# Tuning a nanobody against a Pseudomonas DUF7673 protein

The target is a DUF7673 domain-containing protein from Pseudomonas, or possibly one domain of it.

Target sequence: MNIPTHQQLIIAAFLELEEVAYTHSNQGRRAREFLLSFHDNRKVDIFGFVSLDEKLQRCVMLLIESHINSPHCISLIFKSRLIELSNFEDM

Starting nanobody (VHH): QLQLQESGPGLVKPSETLSLTCTVSGGSISSLRSAWGWIRQPPGKGLEWIGHIFYDGLTLYNPSLENRVTISVDTSKNQFSLKLSSVTAADTAVYYCARLDYSFLEVSLSDVRGQGTLVTVSS

Structure prediction before any mutation:
Amino acid sequence: MNIPTHQQLIIAAFLELEEVAYTHSNQGRRAREFLLSFHDNRKVDIFGFVSLDEKLQRCVMLLIESHINSPHCISLIFKSRLIELSNFEDM
Amino acid sequence: QLQLQESGPGLVKPSETLSLTCTVSGGSISSLRSAWGWIRQPPGKGLEWIGHIFYDGLTLYNPSLENRVTISVDTSKNQFSLKLSSVTAADTAVYYCARLDYSFLEVSLSDVRGQGTLVTVSS
């Protein structure tokens, strides 16, 4: 059975970062700040990527590539998830 | 145990809409990482993934079917559904609902799926 790999990979990368973004760790904060940059256009601290483990760094690179190829794709596809994550951050 | 069960008409006329519902029991459909999917197997052929949906409505479709397919989720009923429009004899298949698990850069069919329901497209 074959599922479309491009969009599948983007979803998988988002979900990996999302899971960590709901933690109170340094990696959680960095993942959360990165994901929310698609939602509220905040600046991304490039040095924050160093604190992510290798798996999460690959997920970041995939989402950046997707954004460059199709600006707004991530903010539209994941809109409700990003709103929910923003609410978590405000707590 | 998490269980999935398909329901809906087994006979659909050509050009009409095939409509199925999957009821999830023994667990919640509202999971961040689980996708809820539809798969079909035409007689004598392999499995074809139709699409899947997350609890928040995020949906992915097989490109060969996306113009005719709609998948929906109702978290309050713990159900998700399939509508396939403008059906022909080629859409005759056993239809399964399933949980799909996303892991690092992969998506795989989990061991959790329904028993399947035969839908025949015939005049």

The site is mostly helical and combines nonpolar target residues, such as L9, I11, L15 and I77, with charged ones, such as E16, E19, R81 and E84. Numbering is sequential along each chain and follows no antibody scheme. All structures and binding effects here are computed rather than measured, and may be mistaken.

The starting nanobody engages the site with all three CDR loops. Each variant is built on the best design so far, the current lead, and compared with it.

## R33→E

With R33→E, predicted binding deteriorates versus the starting design. In CDR1, R33 forms salt bridges with target E16 and E19. The variant has no reliable pose, but a glutamate here would presumably be repelled by both acids.

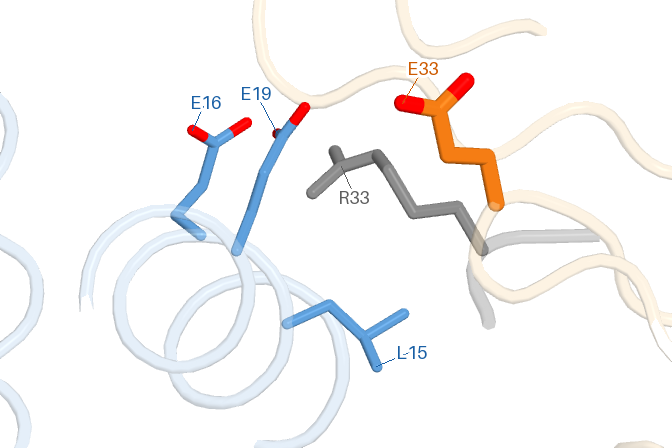
R33→E laid onto the earlier pose, with the old side chain gray, the new one orange, and target L15, E16 and E19 blue. Throughout, dashed lines are the polar contacts of just the one model drawn; a bond that most other predictions lack is treated as absent in the text.

## L60→W/F104→W

The prediction for L60→W/F104→W is a worse binder. In the current lead, L60 of CDR2 rests against target Q7, Q8 and I11, while F104 of CDR3 meets target K55, R58 and C59. Tryptophan may be too bulky at either position, but the variant cannot be placed with confidence and the two effects cannot be separated.

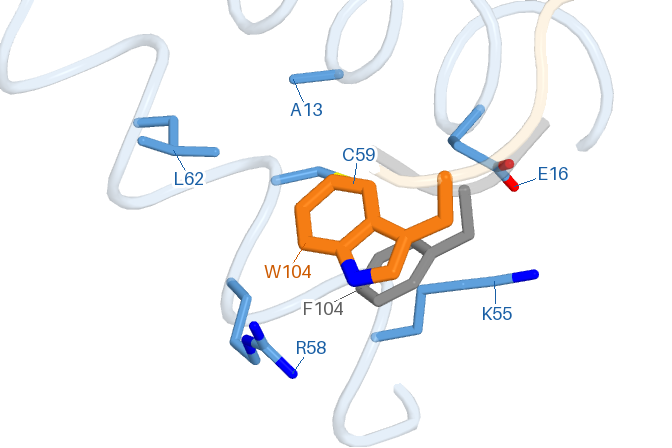
F104→W with target A13, E16, K55, R58, C59 and L62.

## L60→F

Carrying L60→F, the nanobody is predicted to bind less well than the current lead. No dependable pose emerges. The space that leucine fills beside target Q7, Q8 and I11 may not accommodate a rigid aromatic ring.

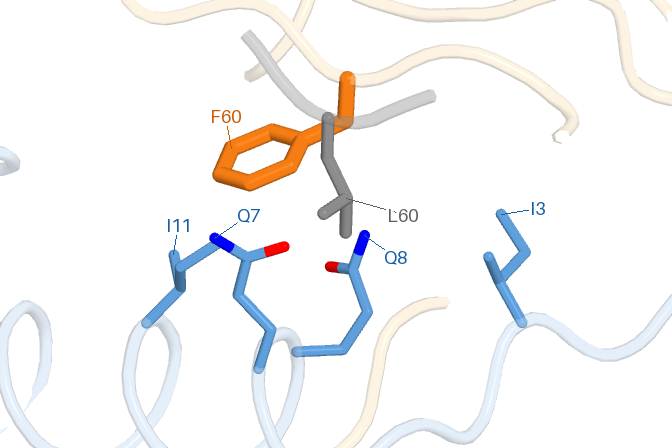
L60→F with target I3, Q7, Q8 and I11.

## S30→R

S30→R is expected to strengthen the complex. Serine at this CDR1 position has no lasting target contact, whereas arginine reaches target E84 and forms a salt bridge. The new charge pair plausibly outweighs the loss of a backbone hydrogen bond from binder F104 to target E16. This variant becomes the current lead.

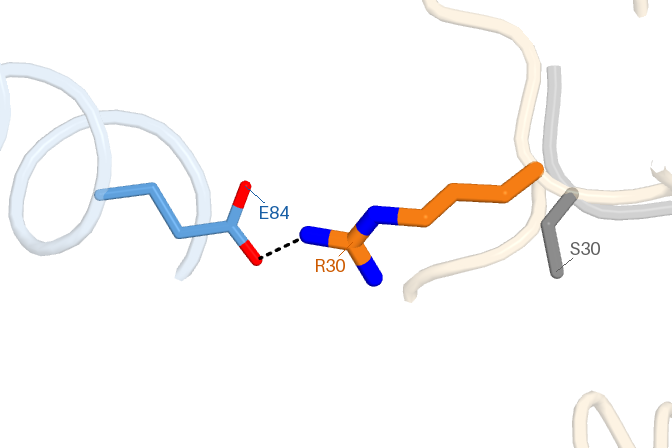
S30→R with target E84.

## L105→N

With L105→N, predicted binding improves over the current lead. Leucine in CDR3 lies against target L9 and L62, while asparagine only grazes P4 and L9. Binder R33 also loses its packing against target E16, so the contacts do not explain the gain. The mutation is carried forward.

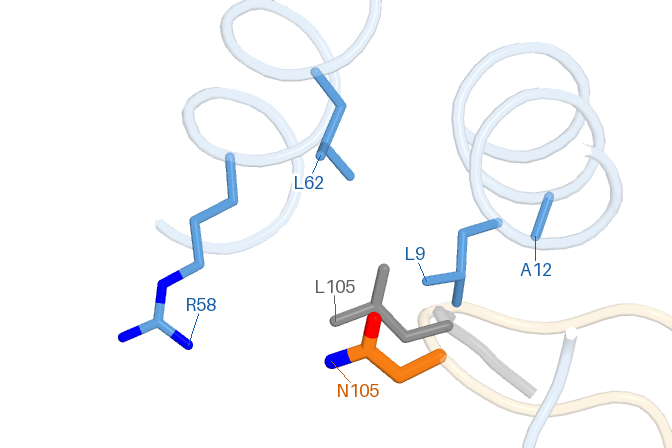
L105→N with target L9, A12, R58 and L62.

## L58→I

L58→I gives what is modelled as a poorer binder. In CDR2, leucine touches target I11, I77 and F78, but isoleucine keeps only F78. Binder D56 also loses its hydrogen bond to target S80, although binder L32 gains contact with target E18. Branching nearer the backbone seems to fit this patch less well, even at the same size.

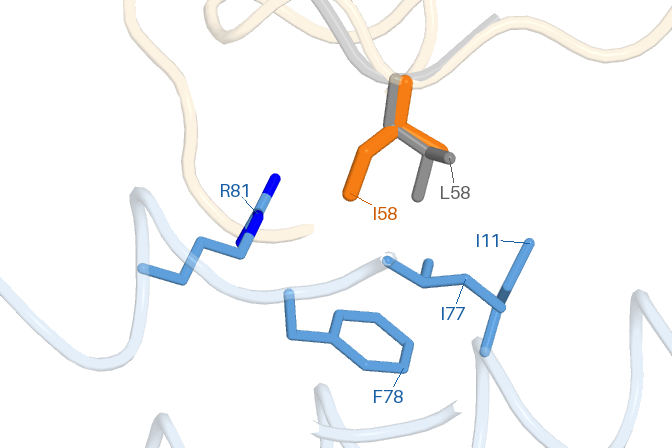
L58→I with target I11, I77, F78 and R81.

## L32→K/N105→F

Carrying L32→K/N105→F, the nanobody is impaired in predicted binding. K32 in CDR1 keeps leucine's contacts with target Y22 and R81 and adds a salt bridge to E84, but binder R30 loses its own bridge there, which suggests competition for one acid. F105 settles against target L9, R58 and L62, and binder R33 gains a hydrogen bond to the target L15 backbone. This variant alone cannot assign the decline to either mutation.

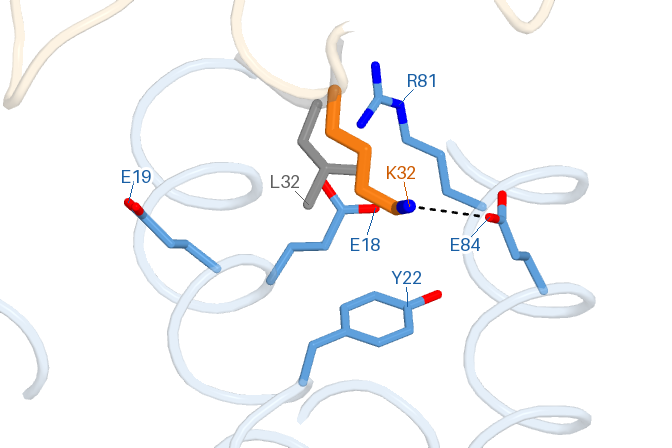
L32→K with target E18, E19, Y22, R81 and E84.

## F54→M/L60→D

F54→M/L60→D is expected to weaken the complex greatly. In the current lead's CDR2, F54 covers target I11 and L15, and L60 meets Q8 and I11. The variant's pose is uncertain. Removing a ring and putting a charge beside this nonpolar surface could each be costly.

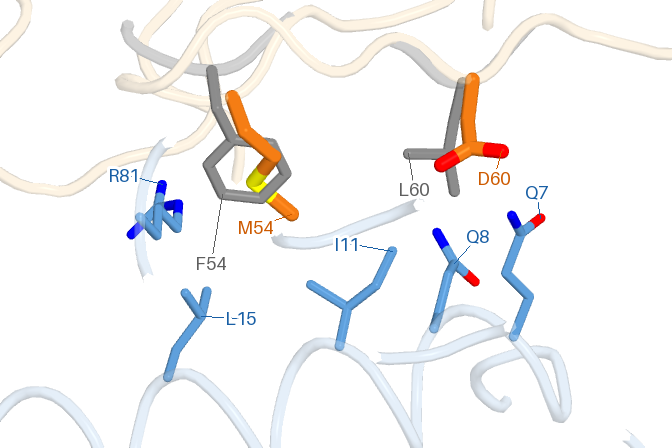
F54→M/L60→D laid onto the earlier pose, with target Q7, Q8, I11, L15 and R81.

## R33→N/D56→N

With R33→N/D56→N, predicted binding deteriorates sharply. Binder R33 pairs with target E16 and E19, while D56 in CDR2 pairs with target R81 and hydrogen-bonds to S80. Neutral asparagines cannot form these salt bridges, which may explain why no convincing pose is found, though each mutation's share is unknown.

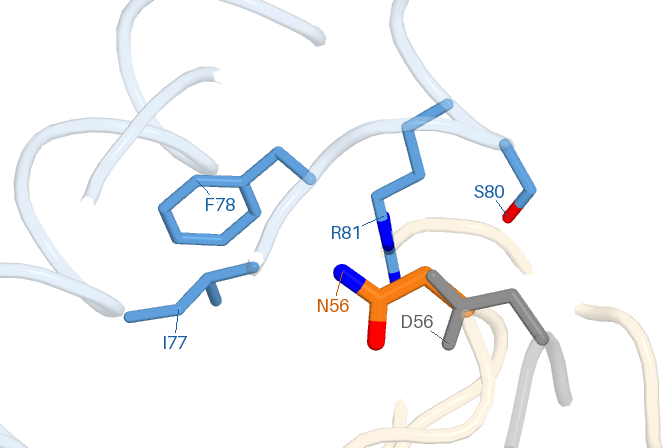
D56→N laid onto the earlier pose, with target I77, F78, S80 and R81.

## R33→S

The prediction for R33→S is a much worse binder. Arginine lies along target L15 and bridges to E16 and E19. Serine holds no steady contact, and the nanobody shifts on the target. A long, positive side chain here appears to anchor the complex.

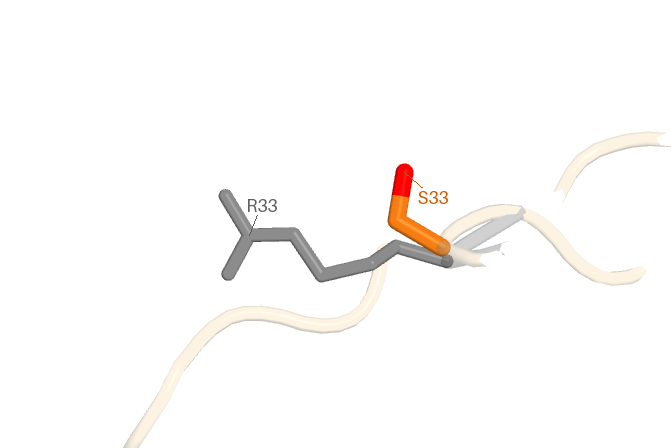
R33→S, with the old binder laid onto the new pose and no target residue close enough to draw.

## R33→K/E106→R

Carrying R33→K/E106→R, the nanobody is improved in predicted binding. K33 preserves the salt bridges to target E16 and E19 and the contact with L15, and adds packing against E19. Position 106 in CDR3 only brushes target P4, before and after. Lysine's fit or the more positive overall charge could be responsible, but neither mutation is tested alone. Both enter the current lead.

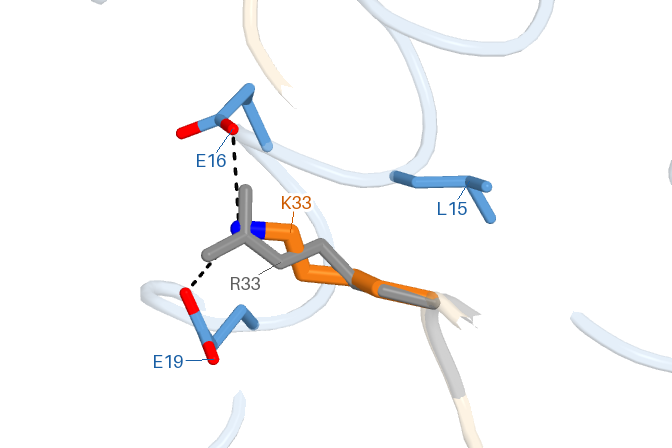
R33→K with target L15, E16 and E19.

## D56→N

D56→N is expected to weaken the complex severely. Aspartate hydrogen-bonds to target S80 and forms a salt bridge with R81. Asparagine has nearly the same shape yet yields no reliable pose, which points to the negative charge as the important feature.

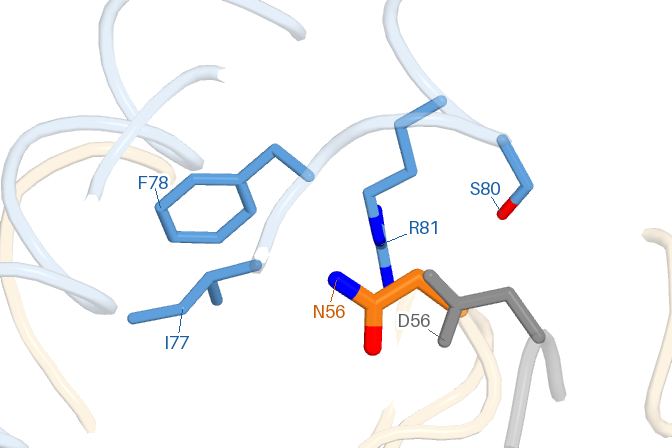
D56→N laid onto the earlier pose, with target I77, F78, S80 and R81.

## F104→M

With F104→M, predicted binding falls below that of the current lead. Phenylalanine contacts target E16, K55, R58 and C59. Methionine keeps R58 and C59 and reaches L9, A12 and A13, but gives up K55 and E16, including the backbone hydrogen bond. Binder N105 also loses its packing against target L9. A flat ring may seat this loop better than a flexible chain.

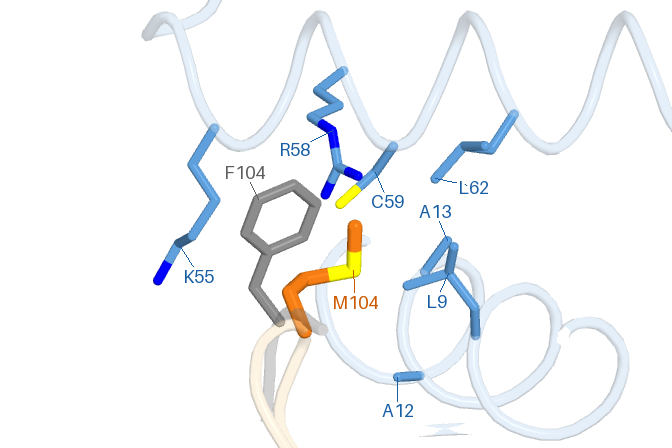
F104→M with target L9, A12, A13, K55, R58, C59 and L62.

## L58→P/S103→T

L58→P/S103→T is modelled as a far poorer binder. L58 sits against target I11 and I77, whereas S103 in CDR3 only skims target A12 and E16. Proline could remove packing and distort CDR2, but the pose is unresolved and a contribution from threonine cannot be excluded.

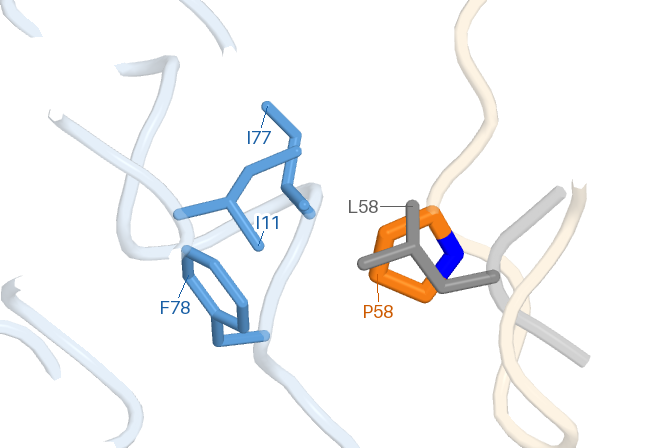
L58→P with target I11, I77 and F78.

## L60→Q

Carrying L60→Q, the nanobody is predicted to bind more weakly. Glutamine keeps leucine's contact with target I11 but loses Q8, and binder N105 no longer packs against target L9. A polar amide seems a poor substitute for leucine's compact, nonpolar tip.

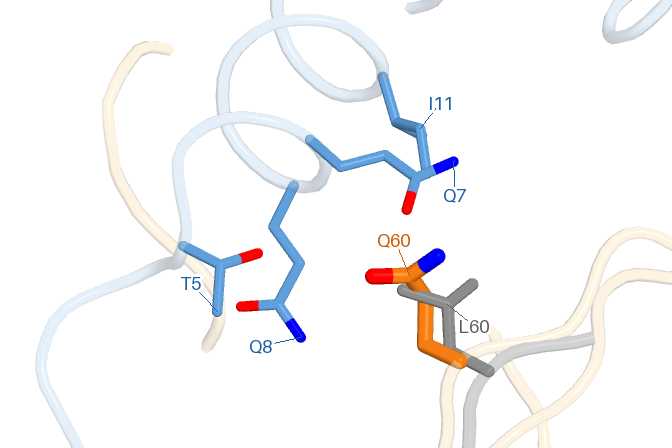
L60→Q with target T5, Q7, Q8 and I11.

## N105→F

N105→F is expected to weaken the complex greatly. In the current lead, asparagine rests against target L9, while phenylalanine touches L9, R58 and L62. These contacts do not account for the drop. Since leucine also fares worse than asparagine, nonpolar bulk here may strain the loop.

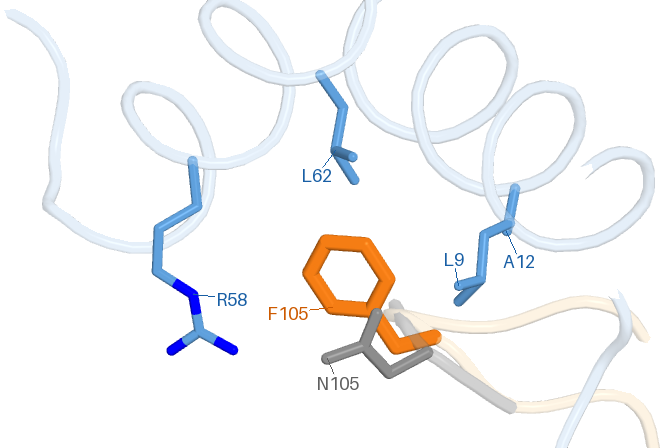
N105→F with target L9, A12, R58 and L62.

## D56→T

With D56→T, predicted binding deteriorates steeply. No trustworthy pose remains. Threonine could in principle hydrogen-bond to target S80, but like asparagine it lacks the charge to pair with R81, the likely reason for both declines.

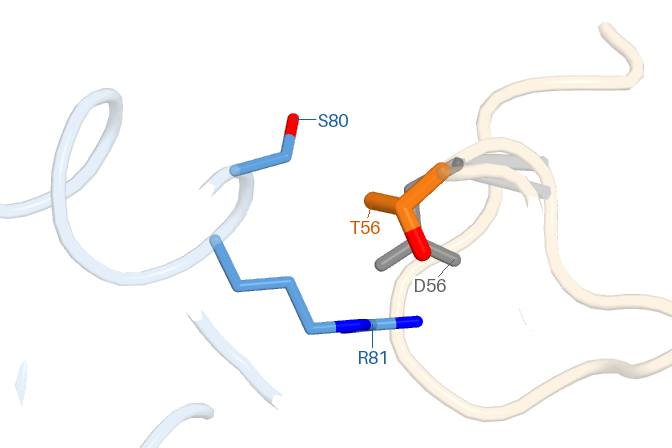
D56→T with target S80 and R81.

## R30→K

R30→K is predicted to be a roughly neutral change. Lysine retains the salt bridge to target E84, suggesting that either long, positive side chain can serve. The current lead keeps R30.

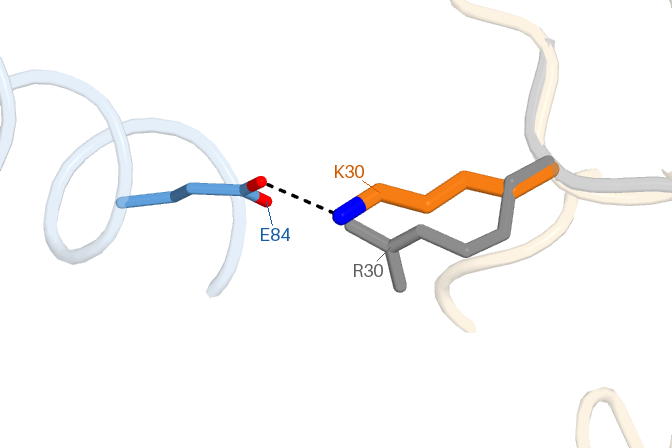
R30→K with target E84.

## The final design

The best design carries S30→R/R33→K/L105→N/E106→R. It is predicted to bind far better than the starting nanobody, and its interface is modelled with confidence.

Final sequence: QLQLQESGPGLVKPSETLSLTCTVSGGSIRSLKSAWGWIRQPPGKGLEWIGHIFYDGLTLYNPSLENRVTISVDTSKNQFSLKLSSVTAADTAVYYCARLDYSFNRVSLSDVRGQGTLVTVSS

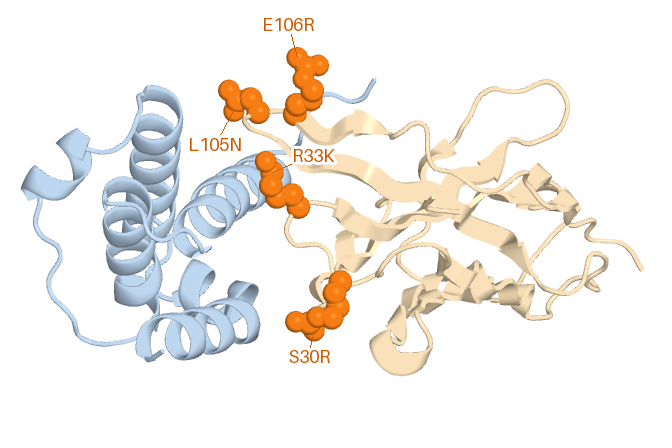
The final complex, with the target pale blue, the binder pale orange and the side chains that differ from the start as orange spheres.

## What this target wants from a binder

The predictions favor matched charges at three binder positions: lysine or arginine at 33 for target E16 and E19, aspartate at 56 for target R81 and S80, and arginine or lysine at 30 for target E84. Arginine at 106 is favored only as part of a pair with K33, so its own value is unknown.

They also favor closely fitting nonpolar side chains. Binder F54, L58 and L60 surround target I11, and F104 lies against target E16, K55, R58 and C59. Binder Y55, Y102 and V107 make contacts too, but are never varied. At 105, small, polar asparagine is preferred despite touching less of the target.

The predictions argue against removing the charge at 33 or 56, reversing it at 33, replacing leucine at 58 or 60, trading the ring at 104 for methionine, and placing a large nonpolar residue at 105.